# A nanobody meets a Tudor domain-containing protein

The target is a Tudor domain-containing protein from Bacillales, possibly one domain of a longer chain, and the binder is a nanobody; residues are numbered sequentially along each chain.

Target sequence: MRTVFLHLHDSGQANWNNVYFDFERIPVVGEYVGIKSDGDWYKVEMVVHTPFSKGMCAEVYAVKVDSQKEVKKKLDTAKSGVSFQ

Starting nanobody: QVQLVESGGGLVQPGGSLRLSCAASGFTFSNALMNWYRQVPGQGLEWVTSISPGGVTRYADSVKGRFTVSRDNPKSTVSLQMNSLKPEDTGVYYCMAEIPLPRPEEHWGQGTQVTVSS

Folding the sequences together gives this model.
């Protein structure tokens, strides 16, 4: 397990939620993280590796997203004369 | 007001054991990354161990296998079990909390003396 400092925020933000969380590996940019099973998803925007820190190994910045919309975007097929690949 | 109070230090012979305790107040203990540091005479501050809110532990190479860190979130305490103590473990042991504000914020206890000597 690796301890990461998460900076979680809404788009257009004034509301940061800063928490330590343990992951099997450091999340990478473009992945989604959640801190509760029925909670919001946050899309990772930036990862700062902190090799000089002792108790944690990275700071991760992530923006709140609508998980249903994110899943739908991944699954949608373009229909306007362009084949889905 | 954030307070961290260490206890359990003392004089012990080489090969002996001690258990340190750190009582925390004034912040949400269960959210903090908790640490033990030590000040060895004639040297700088040395990181000893850390324990995450979820109970993930890390140790300096010099103490692995001999020291065990634990936390009791309901009681707002972190403990350090020190076994197989050596003269080089002598120093002042500090509890340090990293509180998750916009950036990690460090808060330190006053320390407890550990002396390992014949």
């Amino acid at each position: 397990m690796r301890t990461v400092f998460l900076h979680l925020h809404d788009s257009g933000q004034a509301n940061w939620n800063n928490v330590y969380f343990d992951f099997e590996r450091i999340p990478v940019v473009g992945e989604y993280v959640g801190i509760k099973s029925d909670g919001d998803w946050y899309k990772v925007e930036m990862v700062v590796h902190t090799p000089f820190s002792k108790g944690m190994c990275a700071e991760v910045y992530a923006v709140k997203v609508d998980s249903q919309k994110e899943v739908k975007k991944k699954l949608d097929t373009a229909k306007s004369g362009v084949s889905f690949q | 007001q954030v307070q961290l109070v260490e206890s359990g230090g003392g004089l012990v012979q080489p090969g002996g054991s001690l258990r340190l305790s750190c009582a925390a107040s004034g912040f949400t203990f269960s959210n903090a990354l908790m640490n033990w540091y030590r000040q060895v005479p004639g040297q700088g501050l040395e990181w000893v161990t850390s324990i995450s809110p979820g109970g993930v532990t890390r140790y300096a190479d010099s103490v692995k296998g001999r020291f065990t860190v634990s936390r009791d979130n309901p009681k707002s305490t972190v403990s350090l079990q020190m076994n197989s103590l050596k003269p080089e473990d002598t120093g002042v042991y500090y509890c340090m909390a990293e509180i998750p504000l916009p950036r990690p914020e460090e808060h330190w206890g006053q320390g407890t003396q550990v002396t390992v000597s014949s």

Every structure and every outcome here is computed from models of the interface; none is measured in an experiment.

## CDR2 and CDR1, with a first look at CDR3

Does the p.Ser50Asn/p.Val56Ala variant bind the target less well than the starting design, by prediction? Both residues sit in CDR2. Ser50 only grazes the target's Lys54 and Gly55, while Val56 rests against its Met1 and Asp22. Yes, far less well, so the start remains the best design so far. The model finds no pose it can trust, which leaves no new contacts to read. Ala is smaller than Val and may fill the space by Met1 poorly, though the trial cannot separate the two swaps.

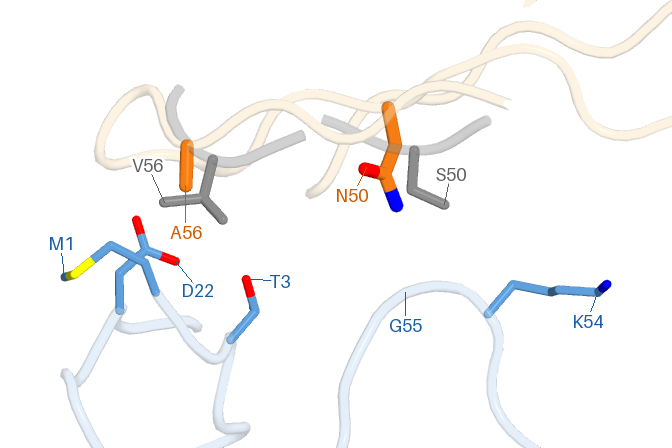
Close-up of p.Ser50Asn/p.Val56Ala, with the old side chains gray, the new ones orange and the target's Met1, Thr3, Asp22, Lys54 and Gly55 blue. Dashes in these pictures mark polar contacts in a single prediction; the text counts only contacts that most of the models share.

Tighter or looser predicted binding after p.Leu33Glu/p.Val56Glu? Leu33, in CDR1, lies against the target's Tyr20 and Gly55; Val56 still covers Met1 and Asp22. Looser, by a large margin, and the start is kept. Again no reliable pose emerges. One likely reason is charge: Glu56 would bring a negative group close to the target's negative Asp22.

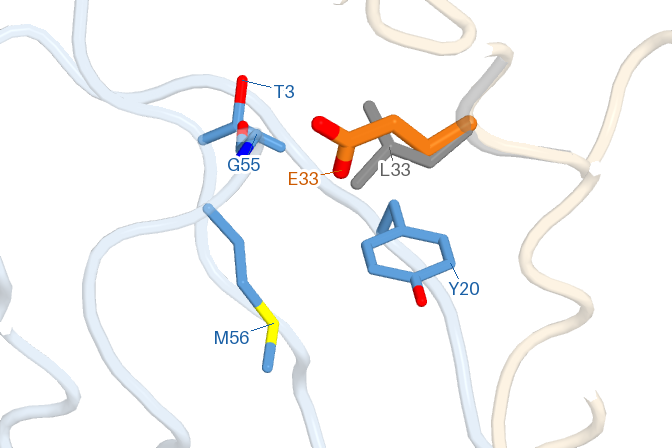
Close-up of p.Leu33Glu, laid onto the earlier design's pose, with the target's Thr3, Tyr20, Gly55 and Met56.

Now evaluate p.Val56Thr/p.Ile99Val/p.Arg103Tyr: is it predicted to be a better binder, a worse one, or equivalent? Val56 is as before. In CDR3, Ile99 has no steady contact with the target, and Arg103 forms a salt bridge with the target's Glu59. Better binder, and it becomes the best design so far. Thr56 stays on Met1 and adds a hydrogen bond to Asp22, which suits a side chain with a hydroxyl. Val99 and Tyr103 make no steady contact, so the salt bridge is gone. Nearby, Leu101 now packs against the target's Asn18, and the backbone hydrogen bond to Asn18 passes from Leu101 to Pro100. The three swaps arrive together, so none earns the credit alone.

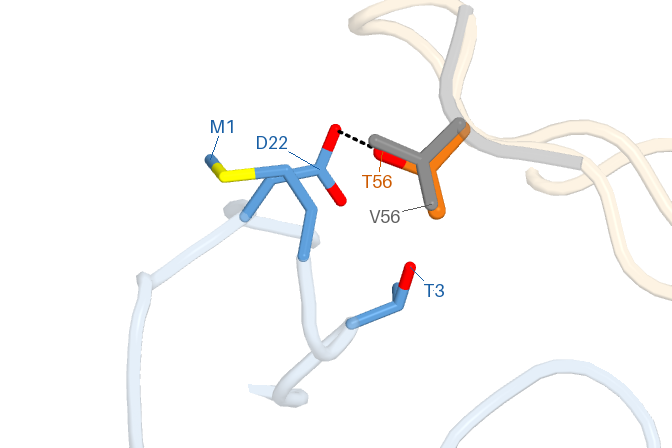
Close-up of p.Val56Thr, with the target's Met1, Thr3 and Asp22.

Would the p.Leu33Ala/p.Arg58Asp variant be a stronger or a weaker candidate for binding the target? Leu33 covers Tyr20 and Gly55. Arg58, in CDR2, uses its side chain to hydrogen-bond the backbone of the target's Lys54 and Met56, and it also lies on Lys54 and Gly55. Much weaker, the model predicts, and the best design so far stands. No dependable pose is left. Ala offers less hydrophobic surface to Tyr20 than Leu does, which may contribute, but the pair fails as a pair.

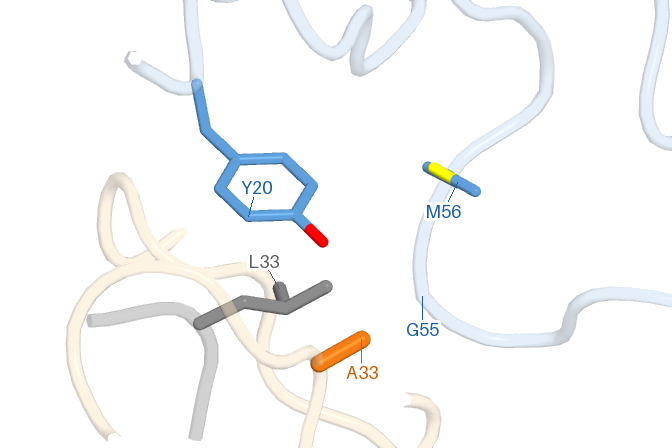
Close-up of p.Leu33Ala, with the target's Tyr20, Gly55 and Met56.

What would you expect p.Ser52Arg/p.Pro53Phe to do to the predicted strength of binding, if anything? These are CDR2 neighbours: Ser52 touches the target's Thr3 and hydrogen-bonds its Asp22, and Pro53 sits on Tyr20. Weaken it, and severely; neither swap is carried forward. The model offers no trustworthy pose. Arg's positive charge might seem welcome beside Asp22, but both new side chains are far larger than the old ones, and crowding is a plausible cause.

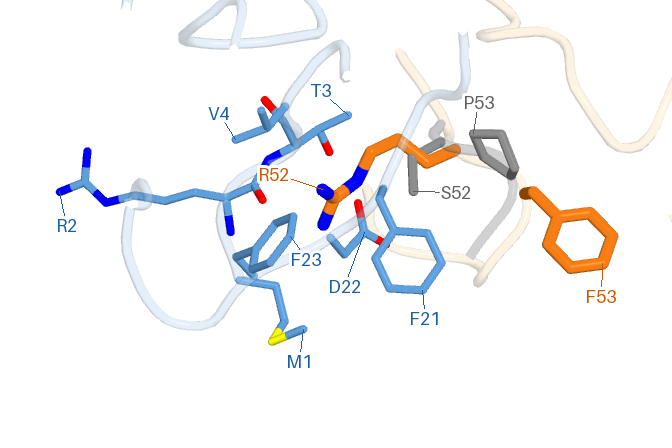
Close-up of p.Ser52Arg/p.Pro53Phe, laid onto the earlier design's pose, with the target's Met1, Arg2, Thr3, Val4, Phe21, Asp22 and Phe23.

If large is a problem at 52, what about nothing at all? Does the p.Ser52Gly/p.Arg58Asn variant bind less well than the best design so far, by prediction? Ser52 still holds Thr3 and Asp22, and Arg58 still holds the stretch from Lys54 to Met56. Yes, far less well, and the best design is unchanged. The pose is again unreliable. Gly has no side chain with which to replace the bond from Ser52 to Asp22, a likely part of the loss.

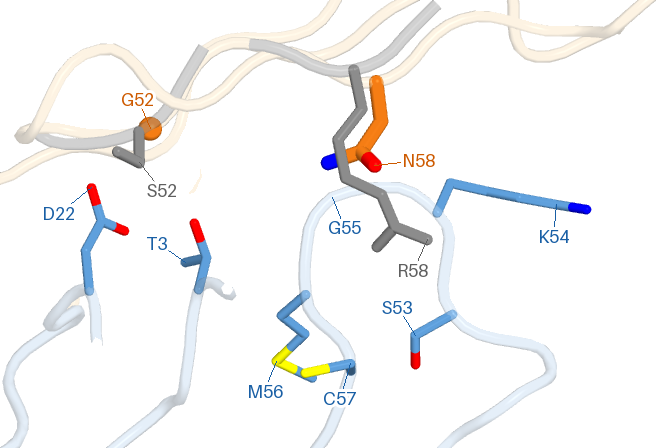
Close-up of p.Ser52Gly/p.Arg58Asn, with the target's Thr3, Asp22, Ser53, Lys54, Gly55, Met56 and Cys57.

## CDR3 against the strands

Tighter or looser predicted binding after p.Glu98Asp/p.Pro104His? Glu98 packs against the target's Tyr20, and Pro104 against its Phe5. Tighter, and this pair becomes the best design so far. Asp98 keeps its place on Tyr20 and adds a hydrogen bond to it. His104 covers Phe5 and Met56 and hydrogen-bonds both Tyr20 and Glu59; being aromatic and polar at once, it can plausibly serve both kinds of neighbour. Around them, Pro100 reaches Val19, Tyr103 reaches Phe5, and the backbone of Pro102 hydrogen-bonds Asn18. Which swap matters more is not settled.

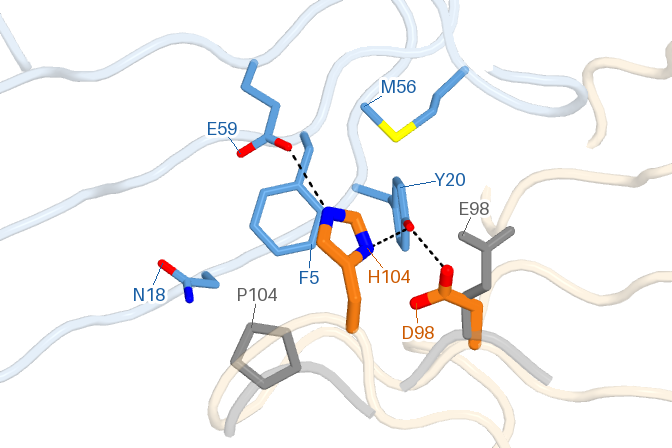
Close-up of p.Glu98Asp/p.Pro104His, with the target's Phe5, Asn18, Tyr20, Met56 and Glu59.

Evaluate p.Arg58Lys/p.Asp98Tyr: better binder, worse, or equivalent? Arg58 now hydrogen-bonds the backbone of Lys54 and touches Gly55, while Asp98 both packs on and hydrogen-bonds Tyr20. Much worse, in the model's estimate, so both old residues stay. Lys58 merely skims Met1 and Lys54. Tyr98 still lies on Tyr20 but without the hydrogen bond, and Pro100, Leu101 and Tyr103 lose their contacts with Val19, Asn17 and Phe5 respectively. Tyr is much bulkier than Asp, which may be what disturbs the loop.

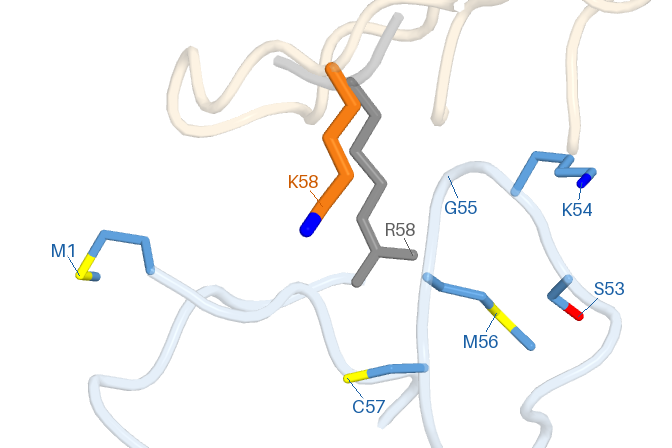
Close-up of p.Arg58Lys, with the target's Met1, Ser53, Lys54, Gly55, Met56 and Cys57.

Would p.Asp98Ser/p.Tyr103Phe make a stronger or a weaker candidate? Asp98 holds Tyr20 as before. Tyr103 by now packs on the target's Phe5 and His7 and hydrogen-bonds Glu59. Far weaker, it is predicted, and the best design so far holds. Ser98 keeps both the packing and the hydrogen bond to Tyr20, yet Phe103 has no steady contact, and His104 loses Met56 and its bond to Glu59. Phe lacks the hydroxyl of Tyr, so its side chain cannot replace the bond to Glu59.

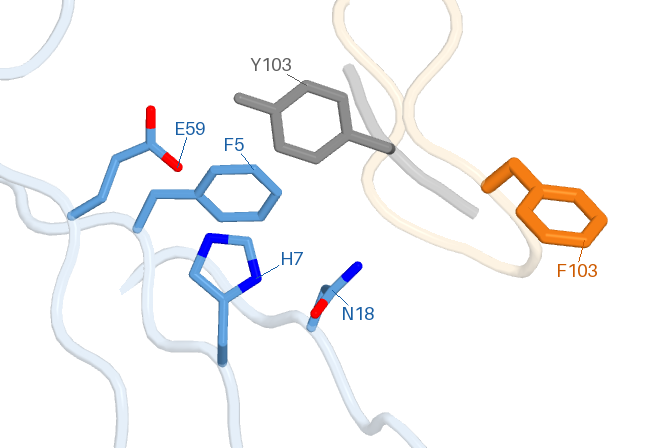
Close-up of p.Tyr103Phe, with the target's Phe5, His7, Asn18 and Glu59.

What should p.Ser52Ala/p.Asp98Asn do to the predicted strength of binding? Ser52 touches Thr3 and hydrogen-bonds Asp22; Asp98 packs on and hydrogen-bonds Tyr20. Weaken it, by a large amount, and the pair is dropped. Ala52 still touches Thr3 and Asn98 still packs on Tyr20, but both hydrogen bonds vanish. Ala simply has no hydroxyl to offer Asp22. Elsewhere His104 gains packing on Tyr20 but loses its bond to Glu59, while Pro100 leaves Val19 and Leu101 leaves Asn17.

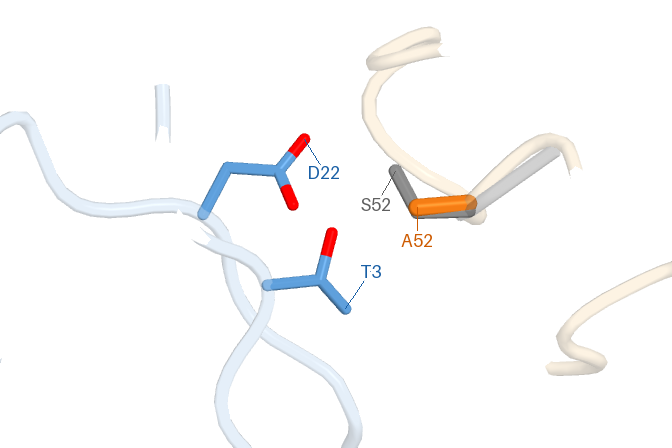
Close-up of p.Ser52Ala, with the target's Thr3 and Asp22.

Does the p.Ser50Asp/p.Tyr103Leu variant bind less well than the best design so far, by prediction? Ser50 grazes Lys54 and Gly55; Tyr103 holds Phe5, His7 and Glu59. Yes, far less well, and nothing is carried forward. No pose can be relied on. Leu is hydrophobic but neither aromatic nor able to hydrogen-bond through its side chain, so it probably makes a poor stand-in for Tyr.

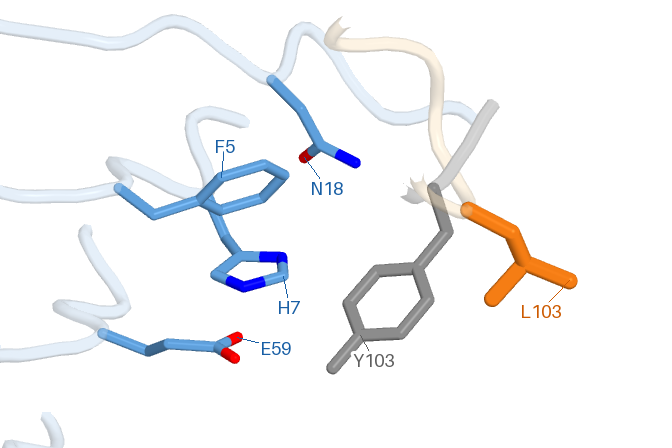
Close-up of p.Tyr103Leu, laid onto the earlier design's pose, with the target's Phe5, His7, Asn18 and Glu59.

Tighter or looser predicted binding after p.Pro100Arg/p.Pro102Asp/p.His104Val? Pro100 packs among Phe5, Asn18, Val19 and Tyr20. Pro102 gives a backbone hydrogen bond to Asn18, and His104 holds Phe5, Met56, Tyr20 and Glu59. Much looser, and the best design so far is untouched. The pose is lost. Arg100 would put a charge where a hydrophobic residue meets Phe5 and Val19, a likely handicap, though three swaps share the blame.

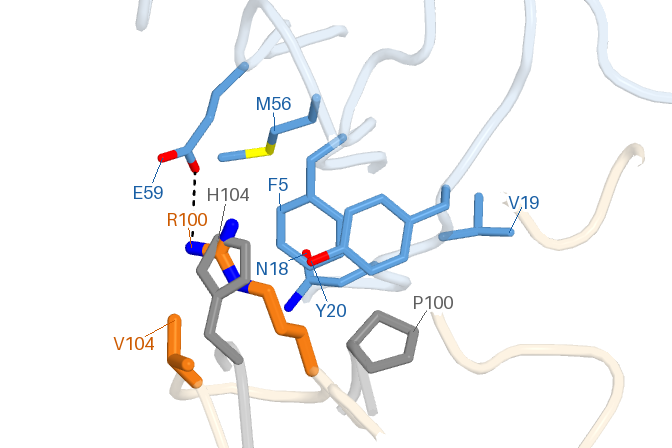
Close-up of p.Pro100Arg/p.His104Val, with the target's Phe5, Asn18, Val19, Tyr20, Met56 and Glu59.

Evaluate p.Pro102Phe/p.His104Pro: better, worse or equivalent? The old contacts are those just described for Pro102 and His104. Worse, by prediction, though not drastically, and the best design stays. Phe102 finds the target's Trp16, but the backbone bond to Asn18 is lost. Pro104 touches only Phe5; its side chain cannot form the hydrogen bonds that His104 makes, which may explain part of the drop. Pro100 also leaves Asn18 and Val19, and Leu101 leaves Asn17.

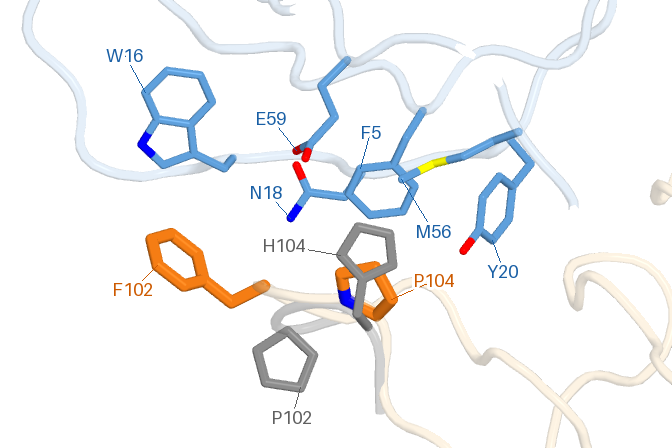
Close-up of p.Pro102Phe/p.His104Pro, with the target's Phe5, Trp16, Asn18, Tyr20, Met56 and Glu59.

## CDR2 and CDR3 side by side

Would p.Gly55His/p.Arg58Asp be a stronger or a weaker candidate? The binder's Gly55 barely meets the target's Asp22, and Arg58 hydrogen-bonds the backbone of Lys54 and packs on the target's Gly55. Stronger, it is predicted, and this becomes the best design so far. Yet His55 touches Asp22 as lightly as Gly did, and Asp58 only brushes the target's Gly55, its predecessor's hydrogen bond gone. The contacts do not explain the gain.

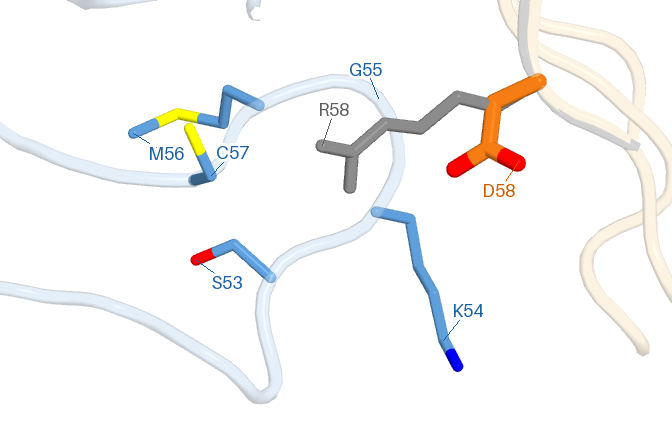
Close-up of p.Arg58Asp, with the target's Ser53, Lys54, Gly55, Met56 and Cys57.

What would p.Ser50Thr/p.Leu101Ile do to the predicted strength of binding? Ser50 grazes Lys54 and Gly55, and Leu101 packs on Asn17 and Asn18. Weaken it, plainly, so both swaps are left behind. Thr50 now packs on Gly55, but Leu33 loses that same residue, and Ile101 hardly meets the two Asn residues. Ile is as hydrophobic as Leu but differently branched, so shape may be the issue.

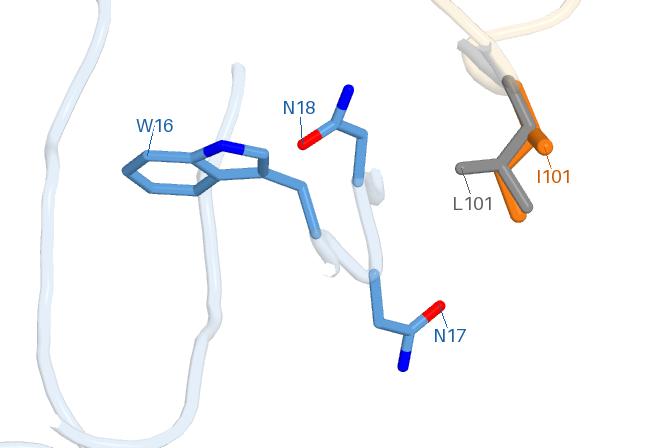
Close-up of p.Leu101Ile, with the target's Trp16, Asn17 and Asn18.

Does the p.Ser52Arg/p.Pro100Ile variant bind less well than the best design so far, by prediction? Ser52 holds Thr3 and Asp22; Pro100 packs on Phe5, Asn18, Val19 and Tyr20, and its backbone hydrogen-bonds Asn18. Yes, far less well, and the best design is kept. No credible pose appears. Ile is hydrophobic too, so lost greasiness is an unlikely culprit; the bulk of Arg52 may matter more.

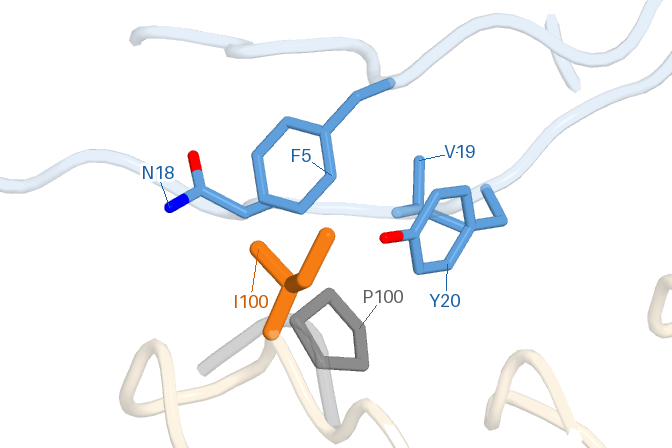
Close-up of p.Pro100Ile, laid onto the earlier design's pose, with the target's Phe5, Asn18, Val19 and Tyr20.

The overall best is therefore the design carrying p.Gly55His/p.Arg58Asp on top of the earlier gains, and it is predicted to be far better than the start.

Final nanobody: QVQLVESGGGLVQPGGSLRLSCAASGFTFSNALMNWYRQVPGQGLEWVTSISPGHTTDYADSVKGRFTVSRDNPKSTVSLQMNSLKPEDTGVYYCMADVPLPYHEEHWGQGTQVTVSS

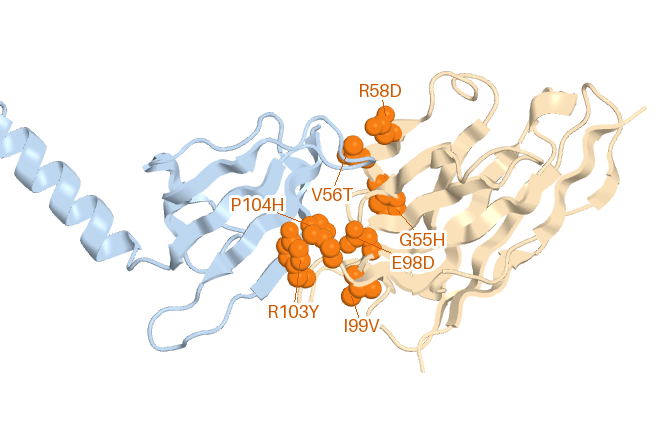
The whole final complex, with the target pale blue, the binder pale orange and the side chains that differ from the start as orange spheres.

## What this target wants from a binder

What do the predictions favor? In CDR1, a hydrophobic Leu33 against Tyr20 and Gly55; Ala and Glu both appear only in failing pairs. In CDR2, a small residue with a hydroxyl at 52, since Arg, Gly and Ala all accompany large losses, and Thr at 56, where it serves both Met1 and Asp22. Pro53 on Tyr20 is best left alone, though only Phe was tried there.

In CDR3, they favor Asp98 on Tyr20, Pro100 among Phe5, Asn18, Val19 and Tyr20, Leu101 beside Asn17 and Asn18, and Pro102 with its backbone bond to Asn18. Tyr103 and His104 pair an aromatic ring with hydrogen bonding, which suits a surface where Phe5 lies near Glu59.

What to avoid? Negative charge at 56 facing Asp22, bulk at 52, and side chains at 103 that cannot hydrogen-bond. Position 58 stays open: Asp appears in one failing pair and one successful one. Since every trial combines swaps, each of these lessons is a lean, not a proof.